User: The target is the cellobiose-specific IIB component of a Bacillaceae PTS system.

Target sequence: MKRILLACSAGMSTSMVVSKMKKAAETLGEEYYIYAIPEGAIEEELQAHHDEVVVIMLGPQVRFARRATEKRAAPYGIPVDVMDVRLYGTADGEKLLQKALQLAKQRQ

Starting minibinder: NSSEEEANEEILRLIYAYLAVFDAIRELAEENPDLARELHRLLKRLDEIYMSMVRRIRERYRRQ

Folding the sequences together gives this model.
């Protein structure tokens, strides 16, 4: 199953975003495993699941880690982006999912 | 005009303030490794407060 990896500072705000993105994916009939991990856990997650991860979406709280995350994901061809603050703040799961899928298609 | 749009505008002001405070605390944790664990706990608490405030905003506009 393809994975949409969200990375954050491990907070409740990101859990709400995951929930909204899951609902949007169900409405579209798409099968993705959408989940969030702490930003510091990204390297271990990629070592275990890089062949399933199709995109990494960083929460705005960890936007400083974009470049480092891109370097870690580059050997696997996995695109990385920072979630738009407005979409994150309002937990707009549909638009966040659309952005994640657009990025995933561009690298596949 | 809609109550959902008014709630979203209030939430947007809130998240920008939240991120500014978040950034300041994260920078302090980087500068003070001996306090990093405590400052990380503060970041988690800040996120909990943010979500509580978002919920309050949405409930206020829903009751209208």
């Amino acid at each position: 199953m393809k994975r949409i990896l969200l990375a954050c500072s491990a907070g409740m705000s990101t859990s709400m975003v995951v929930s909204k993105m899951k609902k949007a994916a169900e409405t579209l009939g798409e099968e993705y495993y959408i989940y969030a991990i702490p930003e510091g856990a990204i390297e271990e997650e990629l070592q275990a699941h890089h062949d399933e991860v199709v995109v990494i979406m960083l929460g705005p709280q960890v936007r400083f880690a974009r470049r480092a995350t891109e370097k870690r994901a580059a050997p696997y061809g996995i695109p990385v982006d920072v979630m738009d603050v407005r979409l994150y703040g309002t937990a707009d799961g549909e638009k966040l999912l659309q952005k994640a899928l657009q990025l995933a298609k561009q690298r596949q | 005009n809609s109550s959902e749009e008014e709630a979203n505008e209030e939430i947007l002001r809130l998240i920008y303030a939240y991120l500014a405070v978040f950034d300041a605390i994260r920078e302090l944790a980087e500068e003070n490794p001996d306090l990093a664990r405590e400052l990380h706990r503060l970041l988690k608490r800040l996120d909990e407060i943010y979500m509580s405030m978002v919920r309050r905003i949405r409930e206020r506009y829903r009751r209208q």

Advisor: All structures and binding effects here are a model's predictions, plausible perhaps, but not measured.

User: What does L12Y+L19F+R26A+E48A do to the binder?

Advisor: Predicted affinity falls sharply, and the starting design remains the template. There, L12 rests against the target's R86, L19 against its P60, Q61 and V85, R26 against its F64 and E48 against its M12. The mutant has no reliable placement. The new rings may crowd the interface while the alanines remove contact.

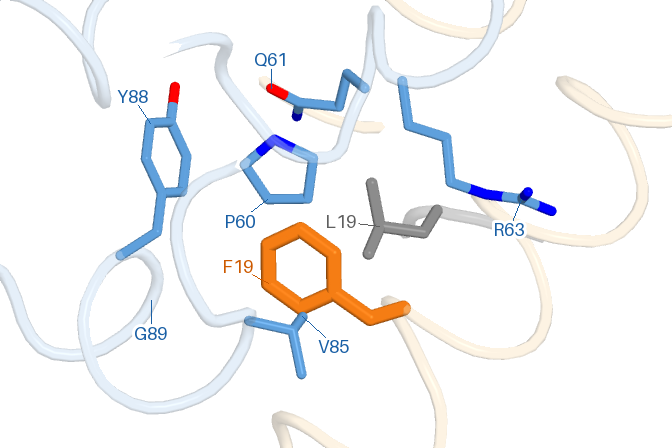
L19F near target P60, Q61 and V85, with the old side chain gray, the new one orange and target residues blue. Throughout, dashed lines are the polar contacts of just the one model drawn; the text goes by what most predictions agree on, which may be fewer bonds.

User: What about N8T+Y16M+R26N+E48Q?

Advisor: Predicted affinity holds about level, so the template stays. These positions largely withdraw from target T90, V85, F64 and M12 respectively, and binder I11 takes over from I15 against target G89. None of the four original contacts seems essential.

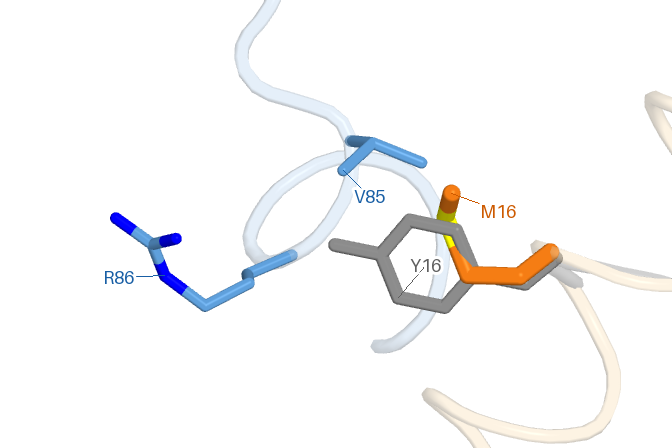
Y16M beside target V85 and R86.

User: And I11H+Y16L+H40N+E48S?

Advisor: The calculation strongly disfavors it. In the template, I11 grazes target G89, Y16 and E48 meet target V85 and M12, and H40 has no lasting partner. The mutant cannot be placed with confidence, and those few contacts do not explain why.

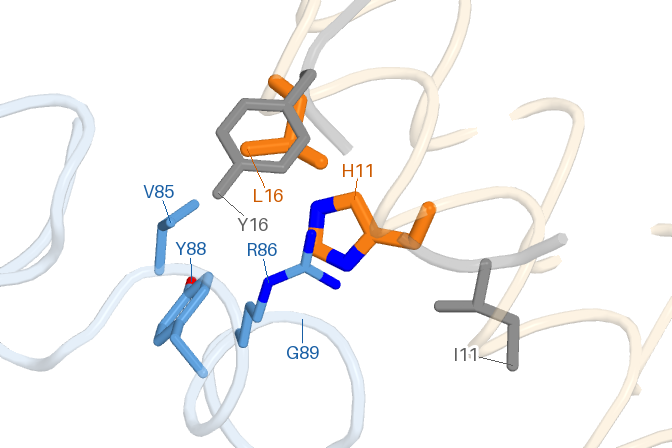
Y16L and I11H near target V85, R86 and G89.

User: How does N8A+L19E+F22I+E48K fare?

Advisor: Predicted affinity drops steeply, with no dependable binding mode. L19E puts a charge where leucine met the target's nonpolar P60 and V85, and F22I removes a ring from its S9 and Q61. Burying a carboxylate could be costly, though no mutation is isolated.

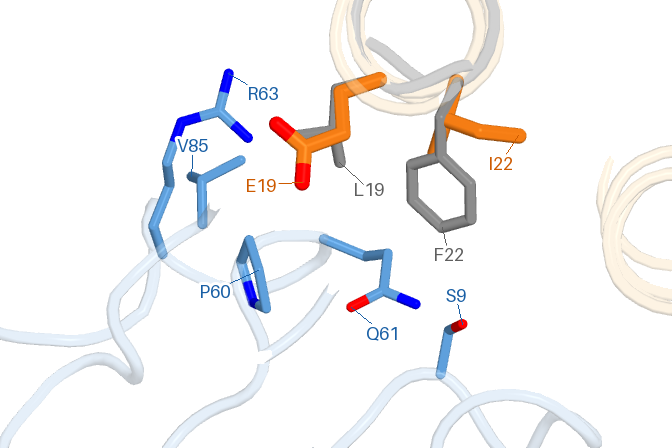
L19E and F22I overlaid on the template's pose, near target S9, P60 and Q61.

User: What happens with I15W+Y18N+F22L+R58T?

Advisor: It is heavily disfavored by the calculation, and its position is uncertain. Tryptophan may be too large for the place I15 fills against target V85, Y88 and G89. The design also replaces Y18 and R58, which hydrogen-bond to the target's Q61 and T90 backbone respectively.

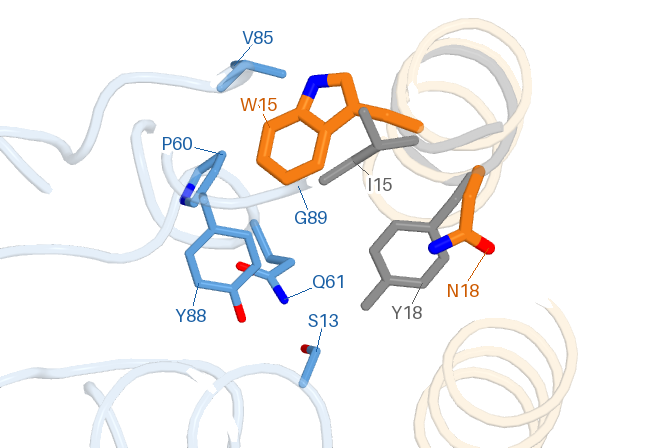
I15W and Y18N overlaid on the template's pose, near target Q61, V85 and Y88.

User: And I11V+L12Y+Y18L+D23T?

Advisor: Predicted affinity falls a long way, and no convincing complex emerges. Leucine cannot reproduce Y18's hydrogen bond to target Q61, and threonine lacks the charge for D23's salt bridge to target R63. Either loss might contribute.

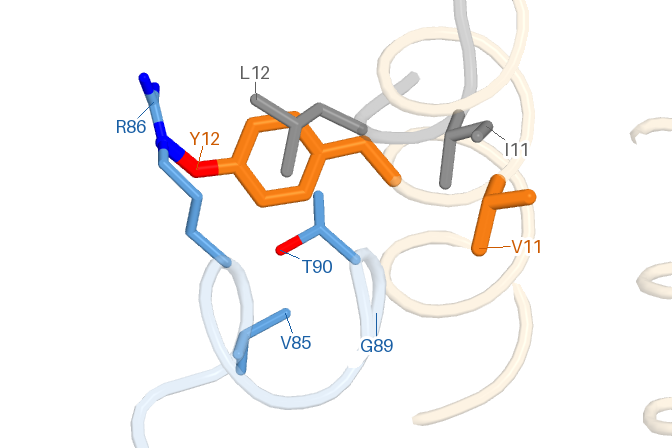
L12Y and I11V near target R86, G89 and T90.

User: What does L12V do alone?

Advisor: Predicted affinity rises, and this design becomes the template. Valine keeps the contact with target R86, while binder I11 now settles against target G89. The shorter side chain may let the first helix sit closer.

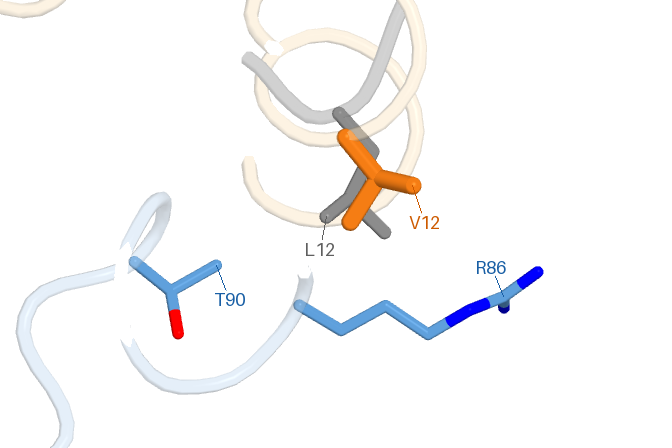
L12V beside target R86 and T90.

User: How about I11M+I15M+L19K+F22N?

Advisor: The calculation ranks it far below the new template and finds no trustworthy placement. The four original hydrophobic residues cover target S9, P60, Q61, V85 and Y88 through T90. Flexible methionines, a charge and a small amide probably fit that surface poorly.

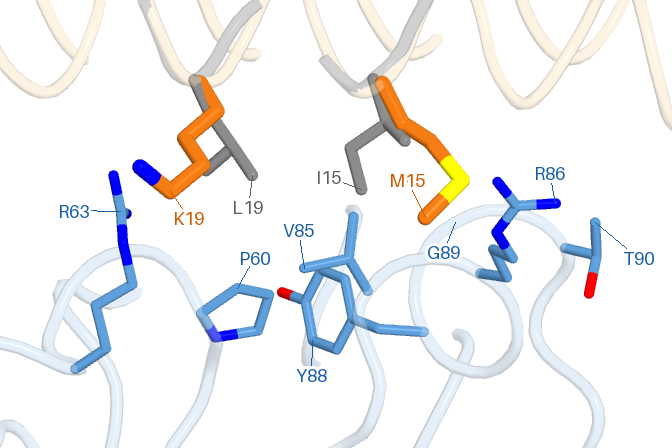
L19K and I15M overlaid on the template's pose, near target P60, V85 and Y88.

User: And R58F by itself?

Advisor: Predicted affinity falls, so the template is unchanged. Arginine donates a hydrogen bond to the backbone of target T90. Phenylalanine cannot, and only brushes that residue, apparently gaining nothing in return.

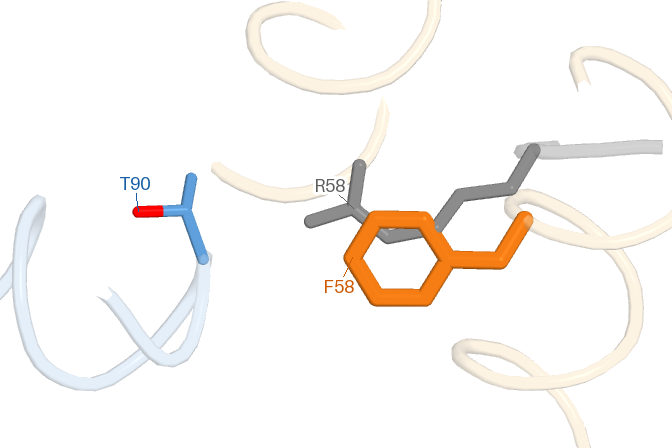
R58F beside target T90.

User: What about I11L+F22H+M51A+R58F?

Advisor: The calculation favors it, and all four mutations enter the template. This time F58 trades the bond to target T90 for contact with target M16, K20 and A91. Shrinking M51 to alanine vacates target M16, which binder V54 also reaches. That may make room for the ring, but no design isolates the effect.

L11 keeps target T90 but loses G89, and H22 keeps target Q61 but loses S9. Binder D47 shifts its hydrogen bonding from target M12 and S13 to S9.

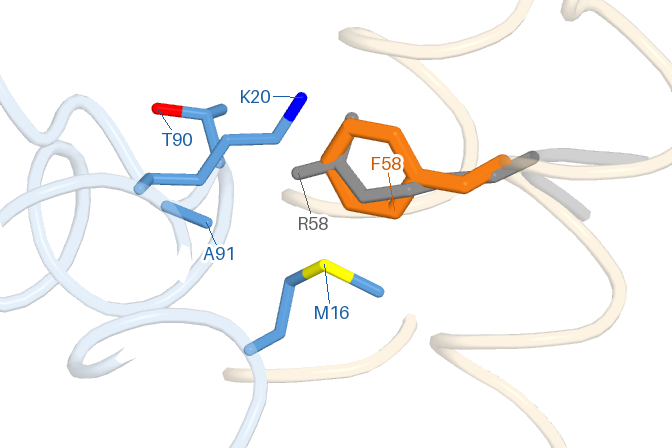
R58F near target M16, K20 and A91, with the old binder overlaid on the new pose.

User: What comes of L11V+V12H+L19N+Y50L?

Advisor: A large fall in predicted affinity, with the binding mode unresolved. Asparagine is a polar substitute for L19 against target P60 and V85, and Y50L takes a ring away from target S13. Both could weaken the packing.

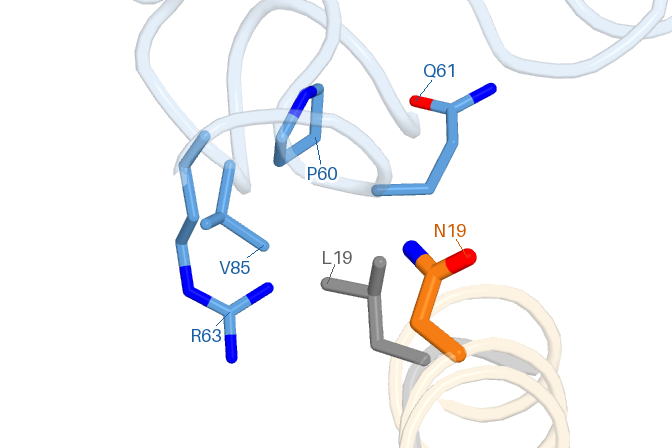
L19N overlaid on the template's pose, near target P60, Q61 and V85.

User: And L11V+I15P+L19Y+Y50K?

Advisor: This design is strongly disfavored by the calculation and has no reliable placement. Proline may distort the first helix where I15 meets target V85, Y88 and G89, while tyrosine may overfill the space L19 occupies.

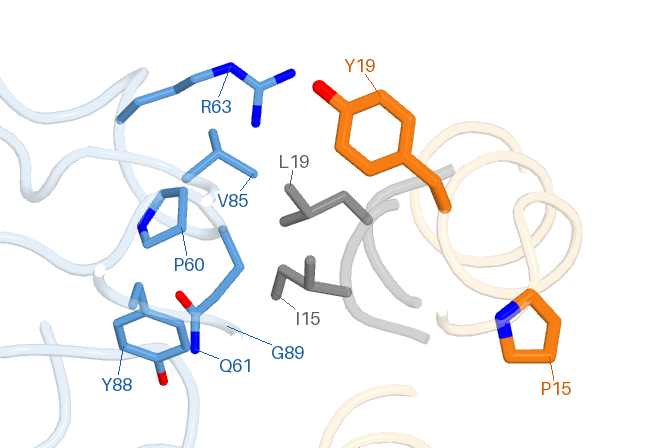
L19Y and I15P overlaid on the template's pose, near target P60, V85 and Y88.

User: What does R26H do?

Advisor: Predicted affinity is essentially unchanged, and the template keeps arginine. Both side chains lie against target F64, so that contact does not seem to need arginine's length.

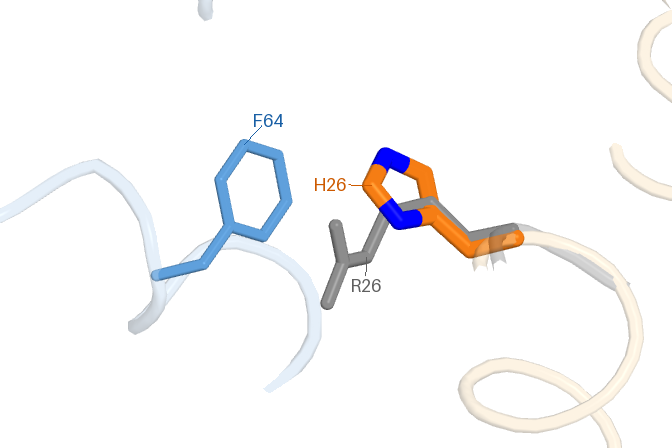
R26H beside target F64.

User: And N8Y?

Advisor: Predicted affinity plunges with this single mutation. N8 sits against target T90, whereas the tyrosine version cannot be docked confidently. Threonine was tolerated here in an earlier combination, so bulk is a likely cause.

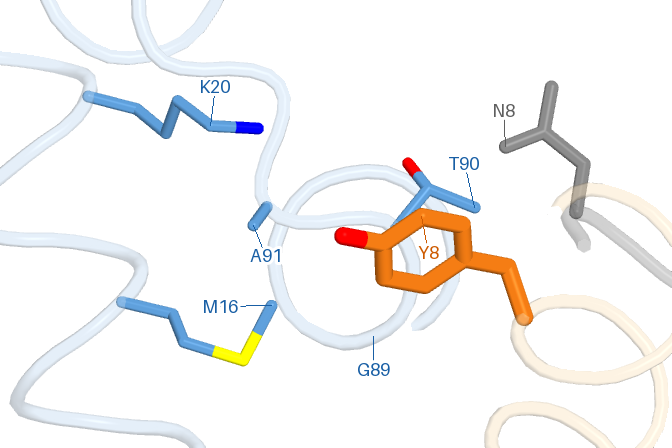
N8Y near target G89, T90 and A91.

User: How does I15Y+Y18Q+K44W+F58W fare?

Advisor: The calculation disfavors it by a wide margin, leaving its orientation unclear. Larger rings replace I15 by target Y88, K44 near target A10 and F58 against target M16, and might clash. Glutamine may also fail to preserve Y18's hydrogen bond to target Q61.

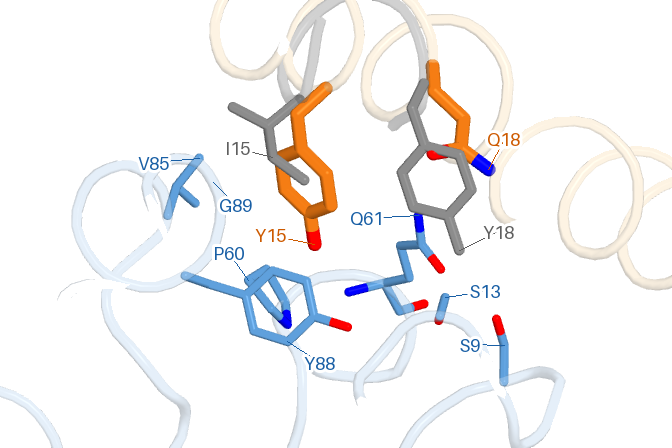
I15Y and Y18Q near target Q61, V85 and Y88.

User: What about L19M+E48A+Y50F+A51L?

Advisor: Predicted affinity falls greatly, and no firm pose remains. L19M reshapes the side chain facing target P60, Q61 and V85, Y50F drops a hydroxyl from the ring meeting target S13, and A51L adds bulk near target M12. The old contacts do not single out a cause.

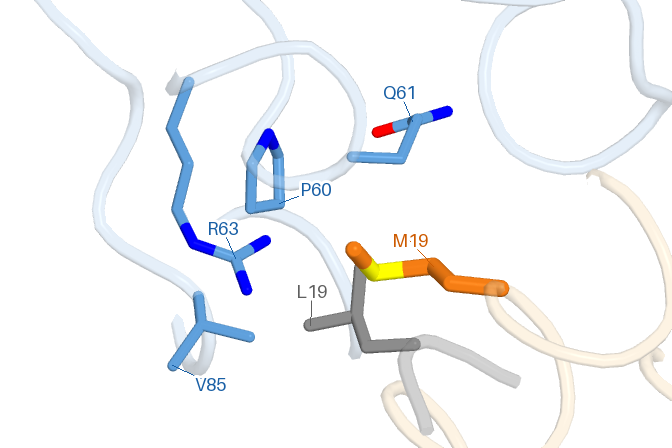
L19M near target P60, Q61 and V85.

User: And E5R+I15V+A20R+R26H?

Advisor: Predicted affinity rises, making this the template. V15 retains isoleucine's contacts with target V85, Y88 and G89, H26 stays against target F64, and positions 5 and 20 have no consistent partner before or after. The contacts leave the gain unexplained.

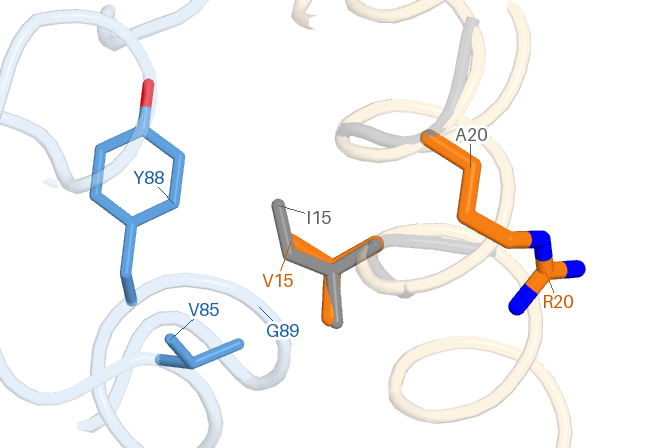
I15V and A20R, with target V85, Y88 and G89.

User: What does D34G do?

Advisor: Predicted affinity stays about the same, and the mutation is not kept. Neither residue at this second-helix position holds a contact with the target, which probably explains the indifference.

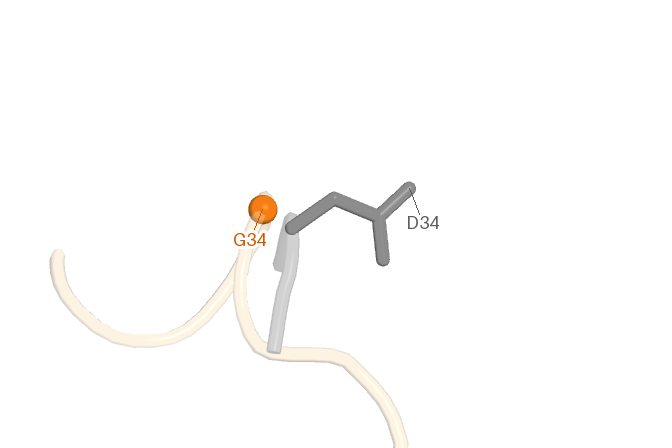
D34G, with no target residue close enough to be drawn.

User: Which design is best overall, and what does this target want?

Advisor: The calculation favors E5R+I11L+L12V+I15V+A20R+F22H+R26H+M51A+R58F far above the start.

Final sequence: NSSEREANEELVRLVYAYLRVHDAIHELAEENPDLARELHRLLKRLDEIYASMVRRIFERYRRQ

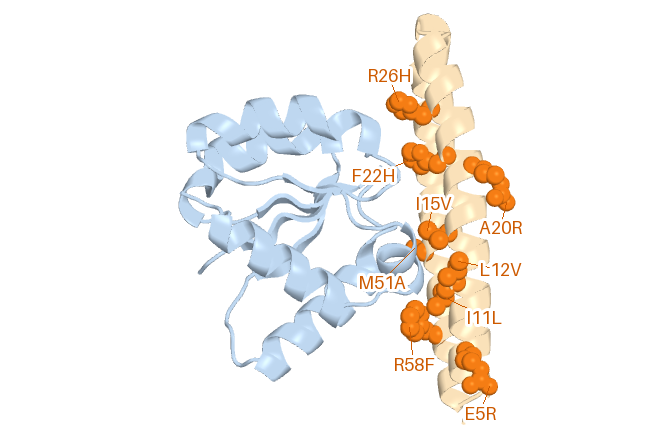
The final complex, with the target pale blue, the binder pale orange and side chains that differ from the start as orange spheres.

On the binder's first helix, the predictions favor compact aliphatic residues: L11, V12 and V15 against the target's V85 to T90 region, and L19 against its P60, Q61 and V85. Polar partners lie alongside, with Y18 hydrogen-bonding to target Q61, H22 to target S9, and D23 pairing with target R63. Either arginine or histidine at 26 can cover target F64.

On the second helix, they favor D47 bonding to the target's S9 and A10 backbone, and the Y50 ring against its S13 and Y88. Hydrophobic V54 and F58 cover target M16, although F58 is favored only in a combination that includes the small A51.

The predictions argue against a bulky ring at binder position 8. Replacing Y18 or L19, or putting rings at 12 or 15, also consistently accompanies large falls in predicted affinity, though always alongside other mutations.